Reshaping a minibinder for an RrF2 family regulator

The binder covers a patch of helices and connecting loops on an RrF2 family transcriptional regulator from an unclassified Pontiella. The surface is largely polar, with threonines and small hydrophobic residues set among acidic side chains. Interfaces and outcomes here are all computed, so every verdict on binding is a prediction and not a measurement.

The target, possibly one domain of the full protein, is: MHLKQHTDYSLRILMYVARKREALVSAREISEAYGISYSHTVKVVNKLGKLGYLDLKRGRYGGGIQLAAEPETINLATVVEQFESHLNVVECFDPDTNTCTLAGNCKLHGALQQAMNAFIDSLAQKTLADLVGPQKTTPNPVS

The starting 78-residue minibinder is: DKKEKEERIYAHIALDFKIAVKRLAQQNYSPKERKKAIKKERKLIKKRLKKILEKNGLEFDEKKFDKMMKEVLKEVLQ

Folding the sequences together gives this model.
């Protein structure tokens, strides 16, 4: 299984913004925190905004970014699937590019399809809240 | 407010189900197998919604959930 680069970035960006819910966050700040190029950061931030996960504010704040949804409502499987148009474990799951001579082999194809569904089902049990922990009014316990 | 928060929760749950149904619709299933897989997914989505609603002090509405799931299925499988 190989996830696209922007899928990984999307999860990291969401985690960063969720941990700093109290403040507007800049794309440059995120880029520097994770070592992601600024251009890639901006592209992924814009997509997350279109998808409704981020609120993107303009003005003197330098492209302020804030989480637009409660972390507990942001399902990890949903985010991954939105950035991955097709979750193909092997090429024979992709009808457009399928060159596998075993495409009709129900037992192998069924096993791999089941494995891919188990991968998604595992992510579906997790939310952004599970990755960043509860919001607290006391000093943050993270080191 | 509480009502607006509830609507946002339901909107995210609808999105979750929509994305899952789109994936299942693209898989190599017979119509019967796909219906069964969607039914399983619907049960998981229901459990997820109940958990989020309880965490936010909101009550689960079976009729609202059923209507929302039917609308998603109509949208995706049409």

Each step changes binder residues in the working design, the best one so far, and is compared with it.

Should R23L go into affinity maturation? R23, on the binder's first helix, forms a salt bridge with target E81, hydrogen bonds to N117 and rests against I120. No; it is predicted to undermine binding badly, and the variant has no reliable pose. Leucine can make neither polar interaction, which probably explains the loss.

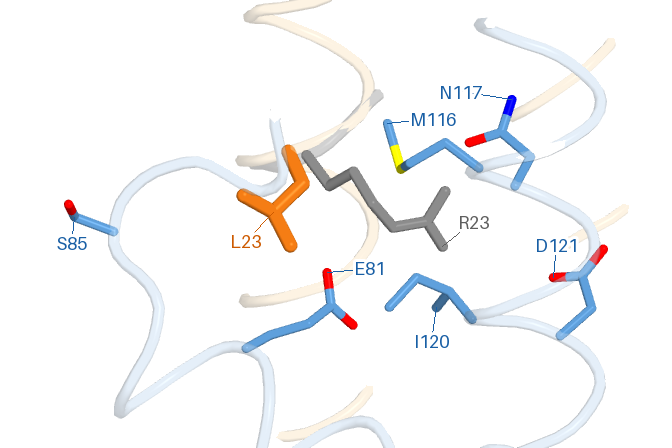
R23L, overlaid on the earlier pose, near target E81, N117 and I120, with the old side chain gray, the new one orange and target residues blue. Each close-up shows one of several predicted models, with close polar atoms joined by dashes; the text follows the consensus of the predictions, so the two can differ.

Do N28R and R48K make a stronger or weaker binder? Loop residue N28 lies against target H109 and hydrogen bonds to Q113 through backbone, while R48 on the second helix grazes N75 and A124. Much weaker, by prediction, with no trustworthy placement. A long arginine may fit the loop site poorly, though the two changes cannot be separated.

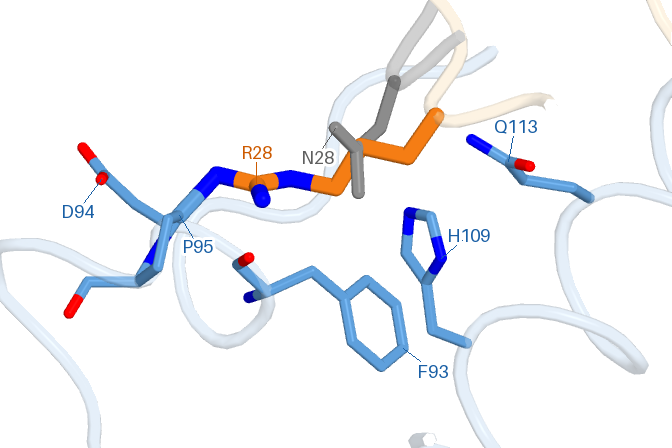
N28R near target H109 and Q113.

How do I9G and Q27E rate? I9 on the first helix brushes target T73, and loop residue Q27 touches Q113 and hydrogen bonds to N117. Most likely very harmful, as modelled, and the binding position becomes uncertain. Glycine may loosen the helix, or glutamate may be unwelcome near the target's acidic residues.

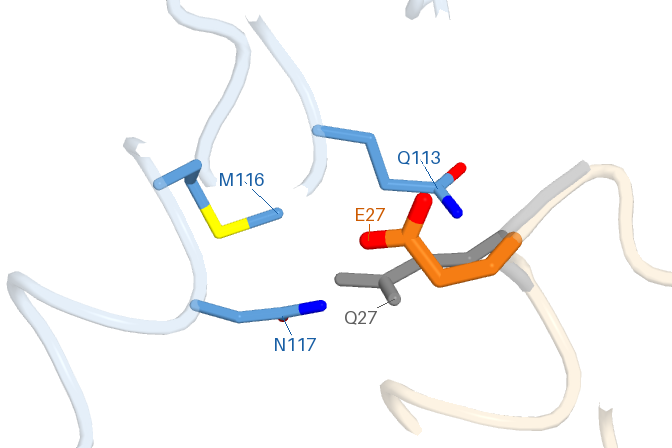
Q27E, overlaid on the earlier pose, near target Q113 and N117.

Does I19Q weaken or strengthen the grip? I19 on the first helix nestles against target T78, E81 and Q82. It is predicted to weaken it sharply, leaving no dependable pose. Those polar residues also offer carbon surfaces, which probably favor a hydrophobic partner over an amide.

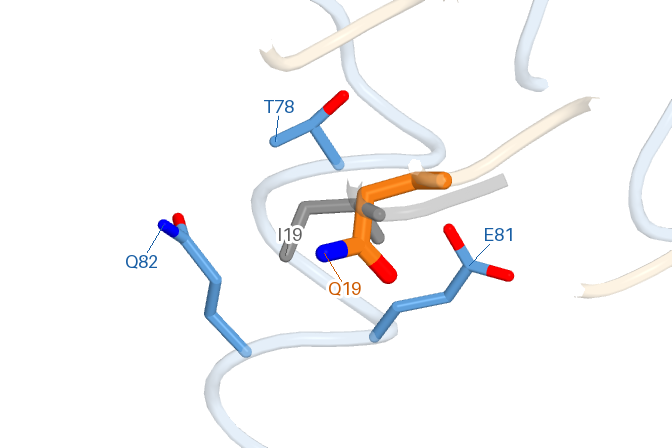
I19Q near target T78, E81 and Q82.

Do D16N and I19F weaken binding? D16, a turn before I19, hydrogen bonds to target T78, and I19 covers T78, E81 and Q82. No, they are predicted to strengthen it, and both enter the working design. N16 keeps the T78 bond and adds one to the backbone of T73, while F19 covers the same patch as isoleucine. An amide can donate to a backbone carbonyl and a ring offers more surface, so either could help.

The pose also shifts. Binder R8 pairs with target D55, binder I9 meets target E70, and binder H12 bonds to the backbone of target G52. Binder R23 and Q27 lose their bonds to target N117, and Q27 leaves Q113.

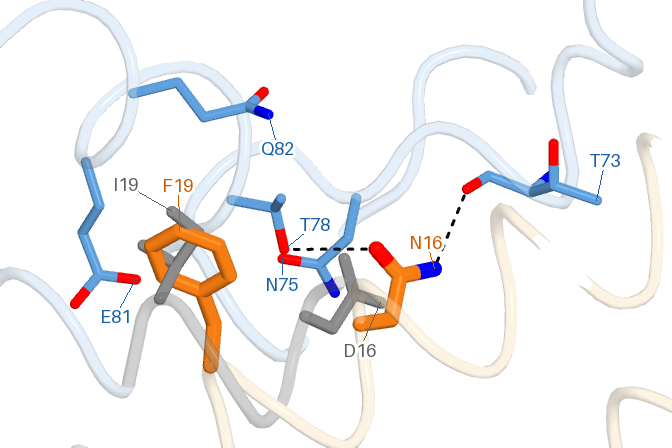
D16N and I19F near target T73, T78, E81 and Q82.

Are I9Q and F19R worth carrying forward? I9 now leans on target E70, and F19 covers T78, E81 and Q82. No; predicted binding falls steeply, and no convincing pose emerges. Both trade a hydrophobic side chain for a polar one, and the nearby acids apparently do not compensate.

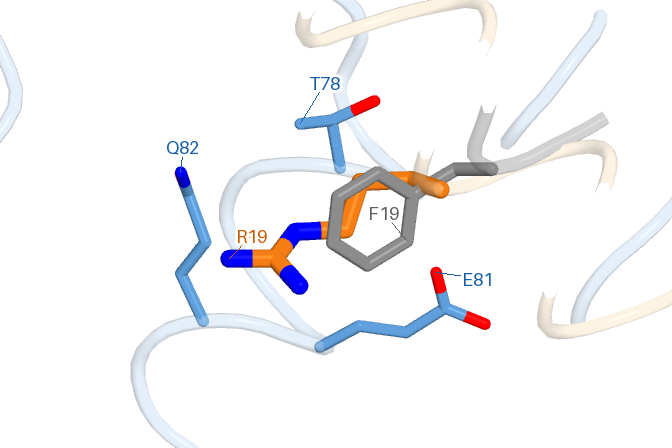
F19R near target T78, E81 and Q82.

Is a variant with R23Y and K55Q stronger or weaker? R23 forms a salt bridge with target E81 and touches I120, while K55 on the second helix lies along target E72 and pairs with its charge. Far weaker in the prediction, with no settled pose. Giving up both salt bridges is a plausible cause, though their shares are unknown.

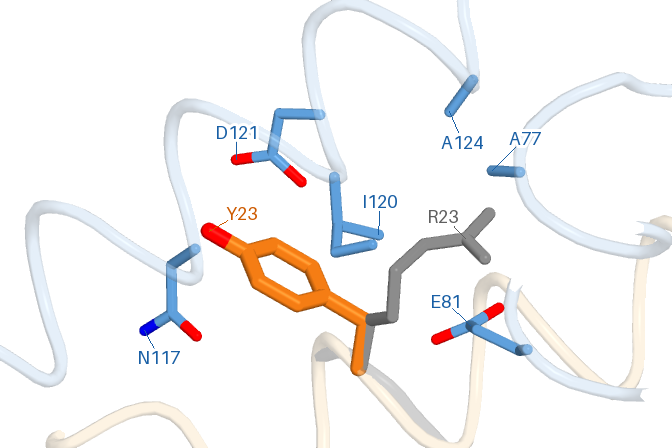
R23Y, overlaid on the earlier pose, near target E81 and I120.

What is the verdict on L15H? L15 on the first helix sits against target T78. Most likely very harmful: the modelled binder has no clear placement. A rigid, polar ring may be a poor substitute for leucine against the threonine's methyl group.

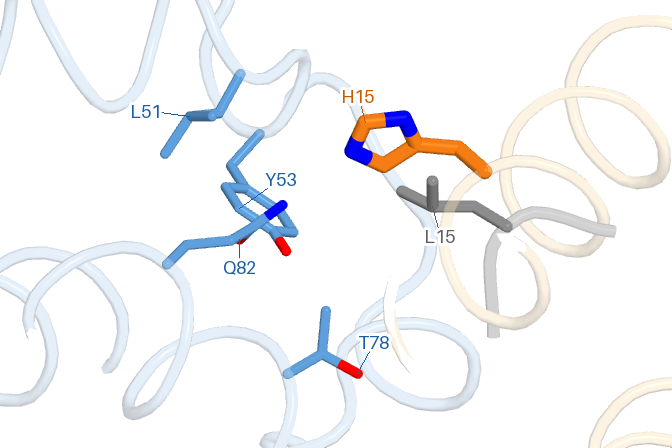
L15H near target L51, Y53, T78 and Q82.

Do K51E and N56Y loosen or tighten the grip? Both sit on the second helix, where K51 makes no lasting target contact and N56 only skims target E70. They are predicted to tighten it, and both are kept. Y56 lies against target E70 and E72 and hydrogen bonds to both, and binder K5 regains contact with E70. E51 still has no steady partner, so the tyrosine's ring and hydroxyl are the likelier explanation, although it is not tested alone.

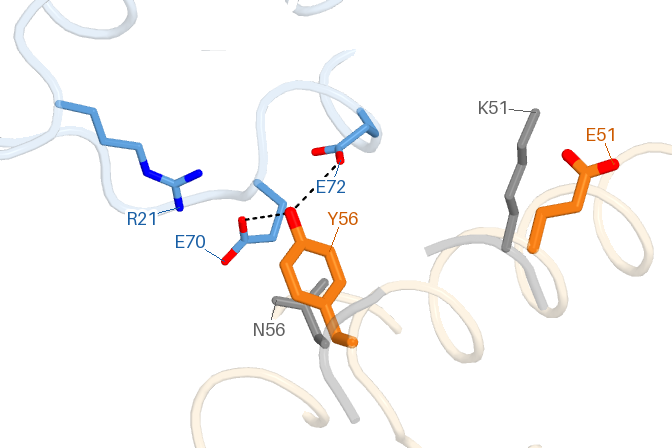
N56Y and K51E, shown with target R21, E70 and E72.

Does Q27R weaken binding? By now, loop residue Q27 has only a glancing contact with target N117. No, predicted binding strengthens, and the change joins the working design. R27 rests on N117 and forms a salt bridge with target D121. Length and positive charge probably let it use an acid that glutamine cannot pair with.

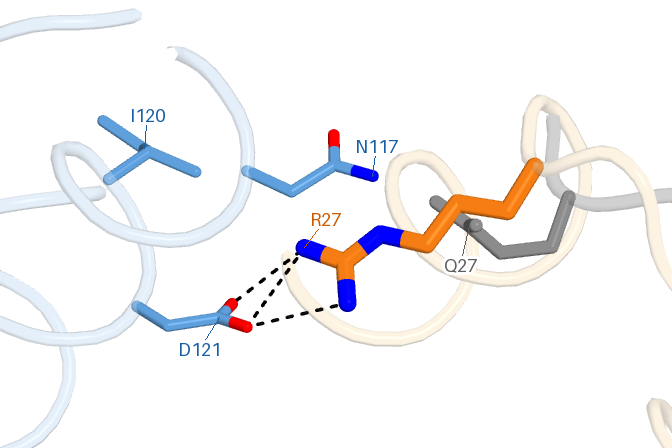
Q27R near target N117, I120 and D121.

Should R8Y and F19I be adopted? R8 on the first helix now hydrogen bonds to the backbone of target A68, and F19 covers T78, E81 and Q82. No; they are expected to undermine binding severely. Y8 hardly reaches A68, and I19 keeps T78 and Q82 but misses E81.

Elsewhere, binder K5 leaves target E70 and approaches the like-charged R21. Binder I9 and N16 lose target T73 and N75 respectively, while binder H12 gains T73. The first helix seems less well seated, and either change could be responsible.

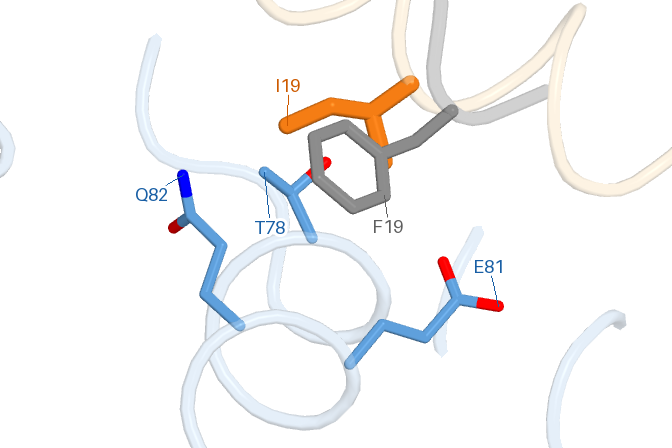
F19I near target T78, E81 and Q82.

Is the R23A variant a stronger or weaker binder? R23 still lies against target I120 and E81, forming a salt bridge with the latter. Much weaker, according to the prediction. Alanine scarcely reaches either residue. Since leucine also fares badly here, as does tyrosine alongside K55Q, the site probably wants both reach and positive charge.

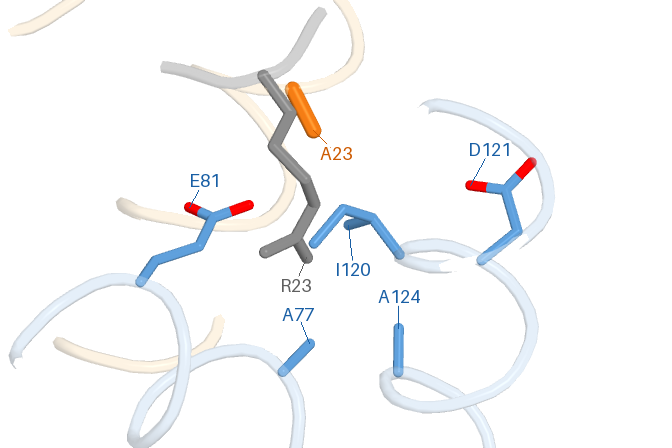
R23A near target E81 and I120.

How does K5R rate? K5, early in the first helix, touches target E70. Most likely neutral for predicted binding, so lysine stays. R5 keeps that contact and adds a salt bridge to E70, but it sits near the positive target R21, and binder Y56 loses its hydrogen bond to E70. The gain and the costs may cancel.

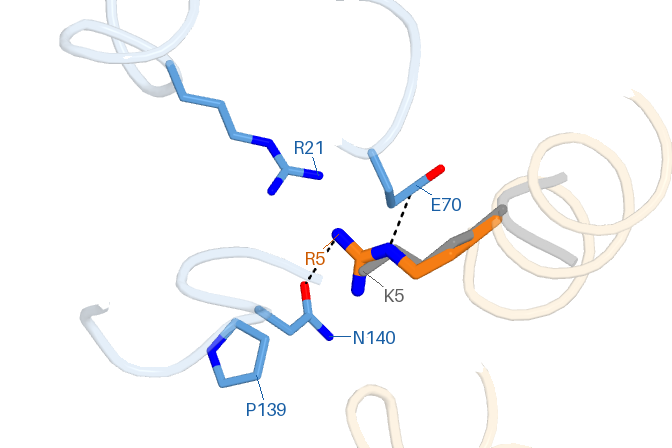
K5R near target R21 and E70.

Does K5R together with K39R weaken or strengthen the grip? K5 touches target E70, while K39 on the second helix has no regular partner on the target. Neither; the predicted grip is essentially unchanged, and the pair is set aside. R5 makes the same trade as before, and R39 finds no steady contact, so it appears to add nothing.

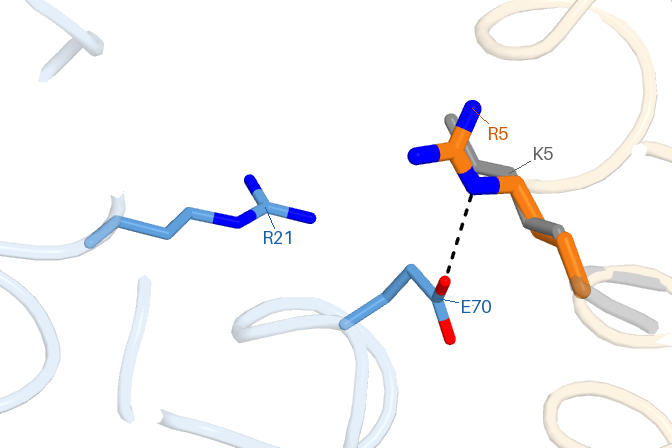
K5R, from the variant that also carries K39R, near target R21 and E70.

Does K70D weaken binding? K70 is on the binder's third helix, with no persistent target contact. No, predicted binding looks unaffected, and the working design stays as it is. D70 also stays clear of the target, which probably makes the charge reversal tolerable. Binder Y56 stops packing against target E72, for no evident reason.

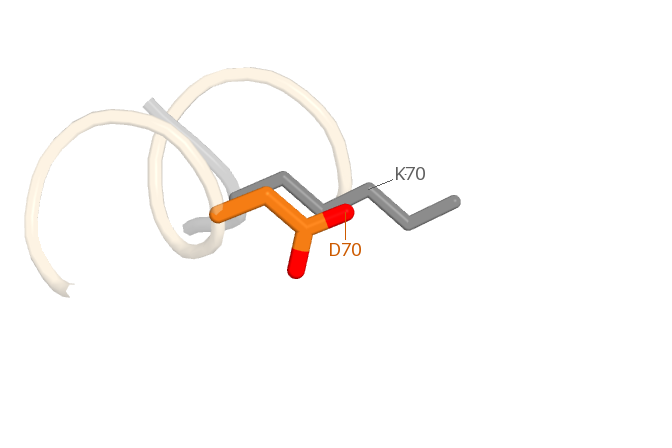
K70D, with no target residue close enough to draw.

Should R48E go into affinity maturation? R48 on the second helix now hydrogen bonds to target T127 and the backbone of E72. It is optional; predicted binding is about the same, and arginine is retained. E48 makes no steady target contact, which suggests that those bonds contribute little overall.

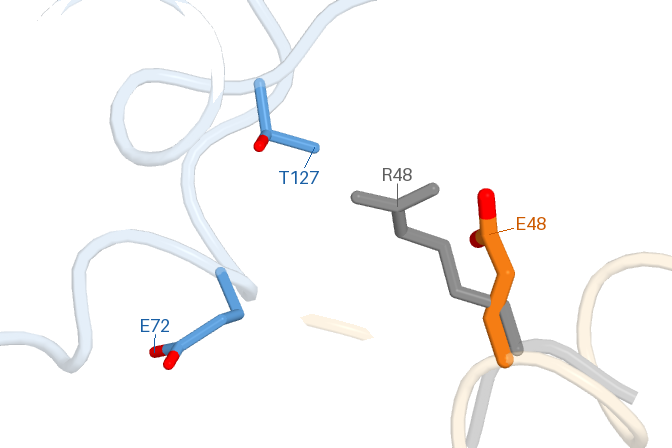
R48E near target E72 and T127.

The best design carries D16N, I19F, Q27R, K51E and N56Y. It is predicted to bind far better than the start, with a confidently modelled interface.

Its sequence is: DKKEKEERIYAHIALNFKFAVKRLAQRNYSPKERKKAIKKERKLIKKRLKEILEKYGLEFDEKKFDKMMKEVLKEVLQ

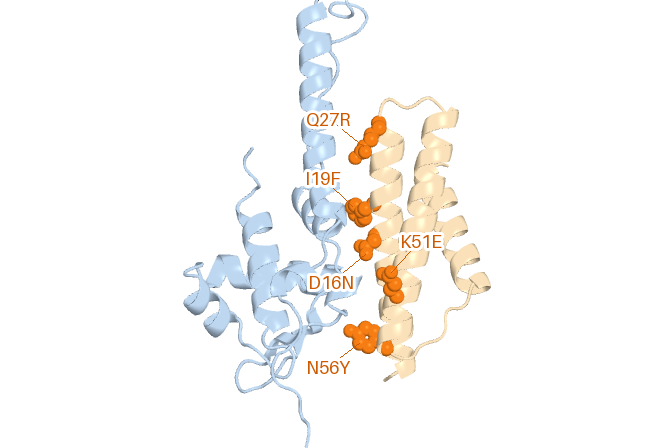
The final complex, with the target pale blue, the binder pale orange and the side chains that differ from the start as orange spheres.

For this target, the predictions favor a hydrophobic center around target T78, supplied by leucine at binder position 15 and a nonpolar side chain at 19. The best design has phenylalanine there, alongside N16, whose amide bonds to target T78 and the T73 backbone. Further along the interface, the predictions favor arginines at binder positions 23 and 27, facing target E81 and D121.

Around target E70 and E72, the favored design offers a tyrosine that both packs and hydrogen bonds at binder position 56, a positive K55 and a hydrophobic I9. Binder R8 and H12 bond to the target's backbone. The case for these residues is less direct, since none is changed alone.

The predictions argue against polar replacements at binder positions 15 and 19, and against giving up the arginine at 23. Changes at 39, 48 and 70 make little predicted difference, and an added salt bridge may bring nothing when it sits beside a like charge and costs a neighbor its hydrogen bond.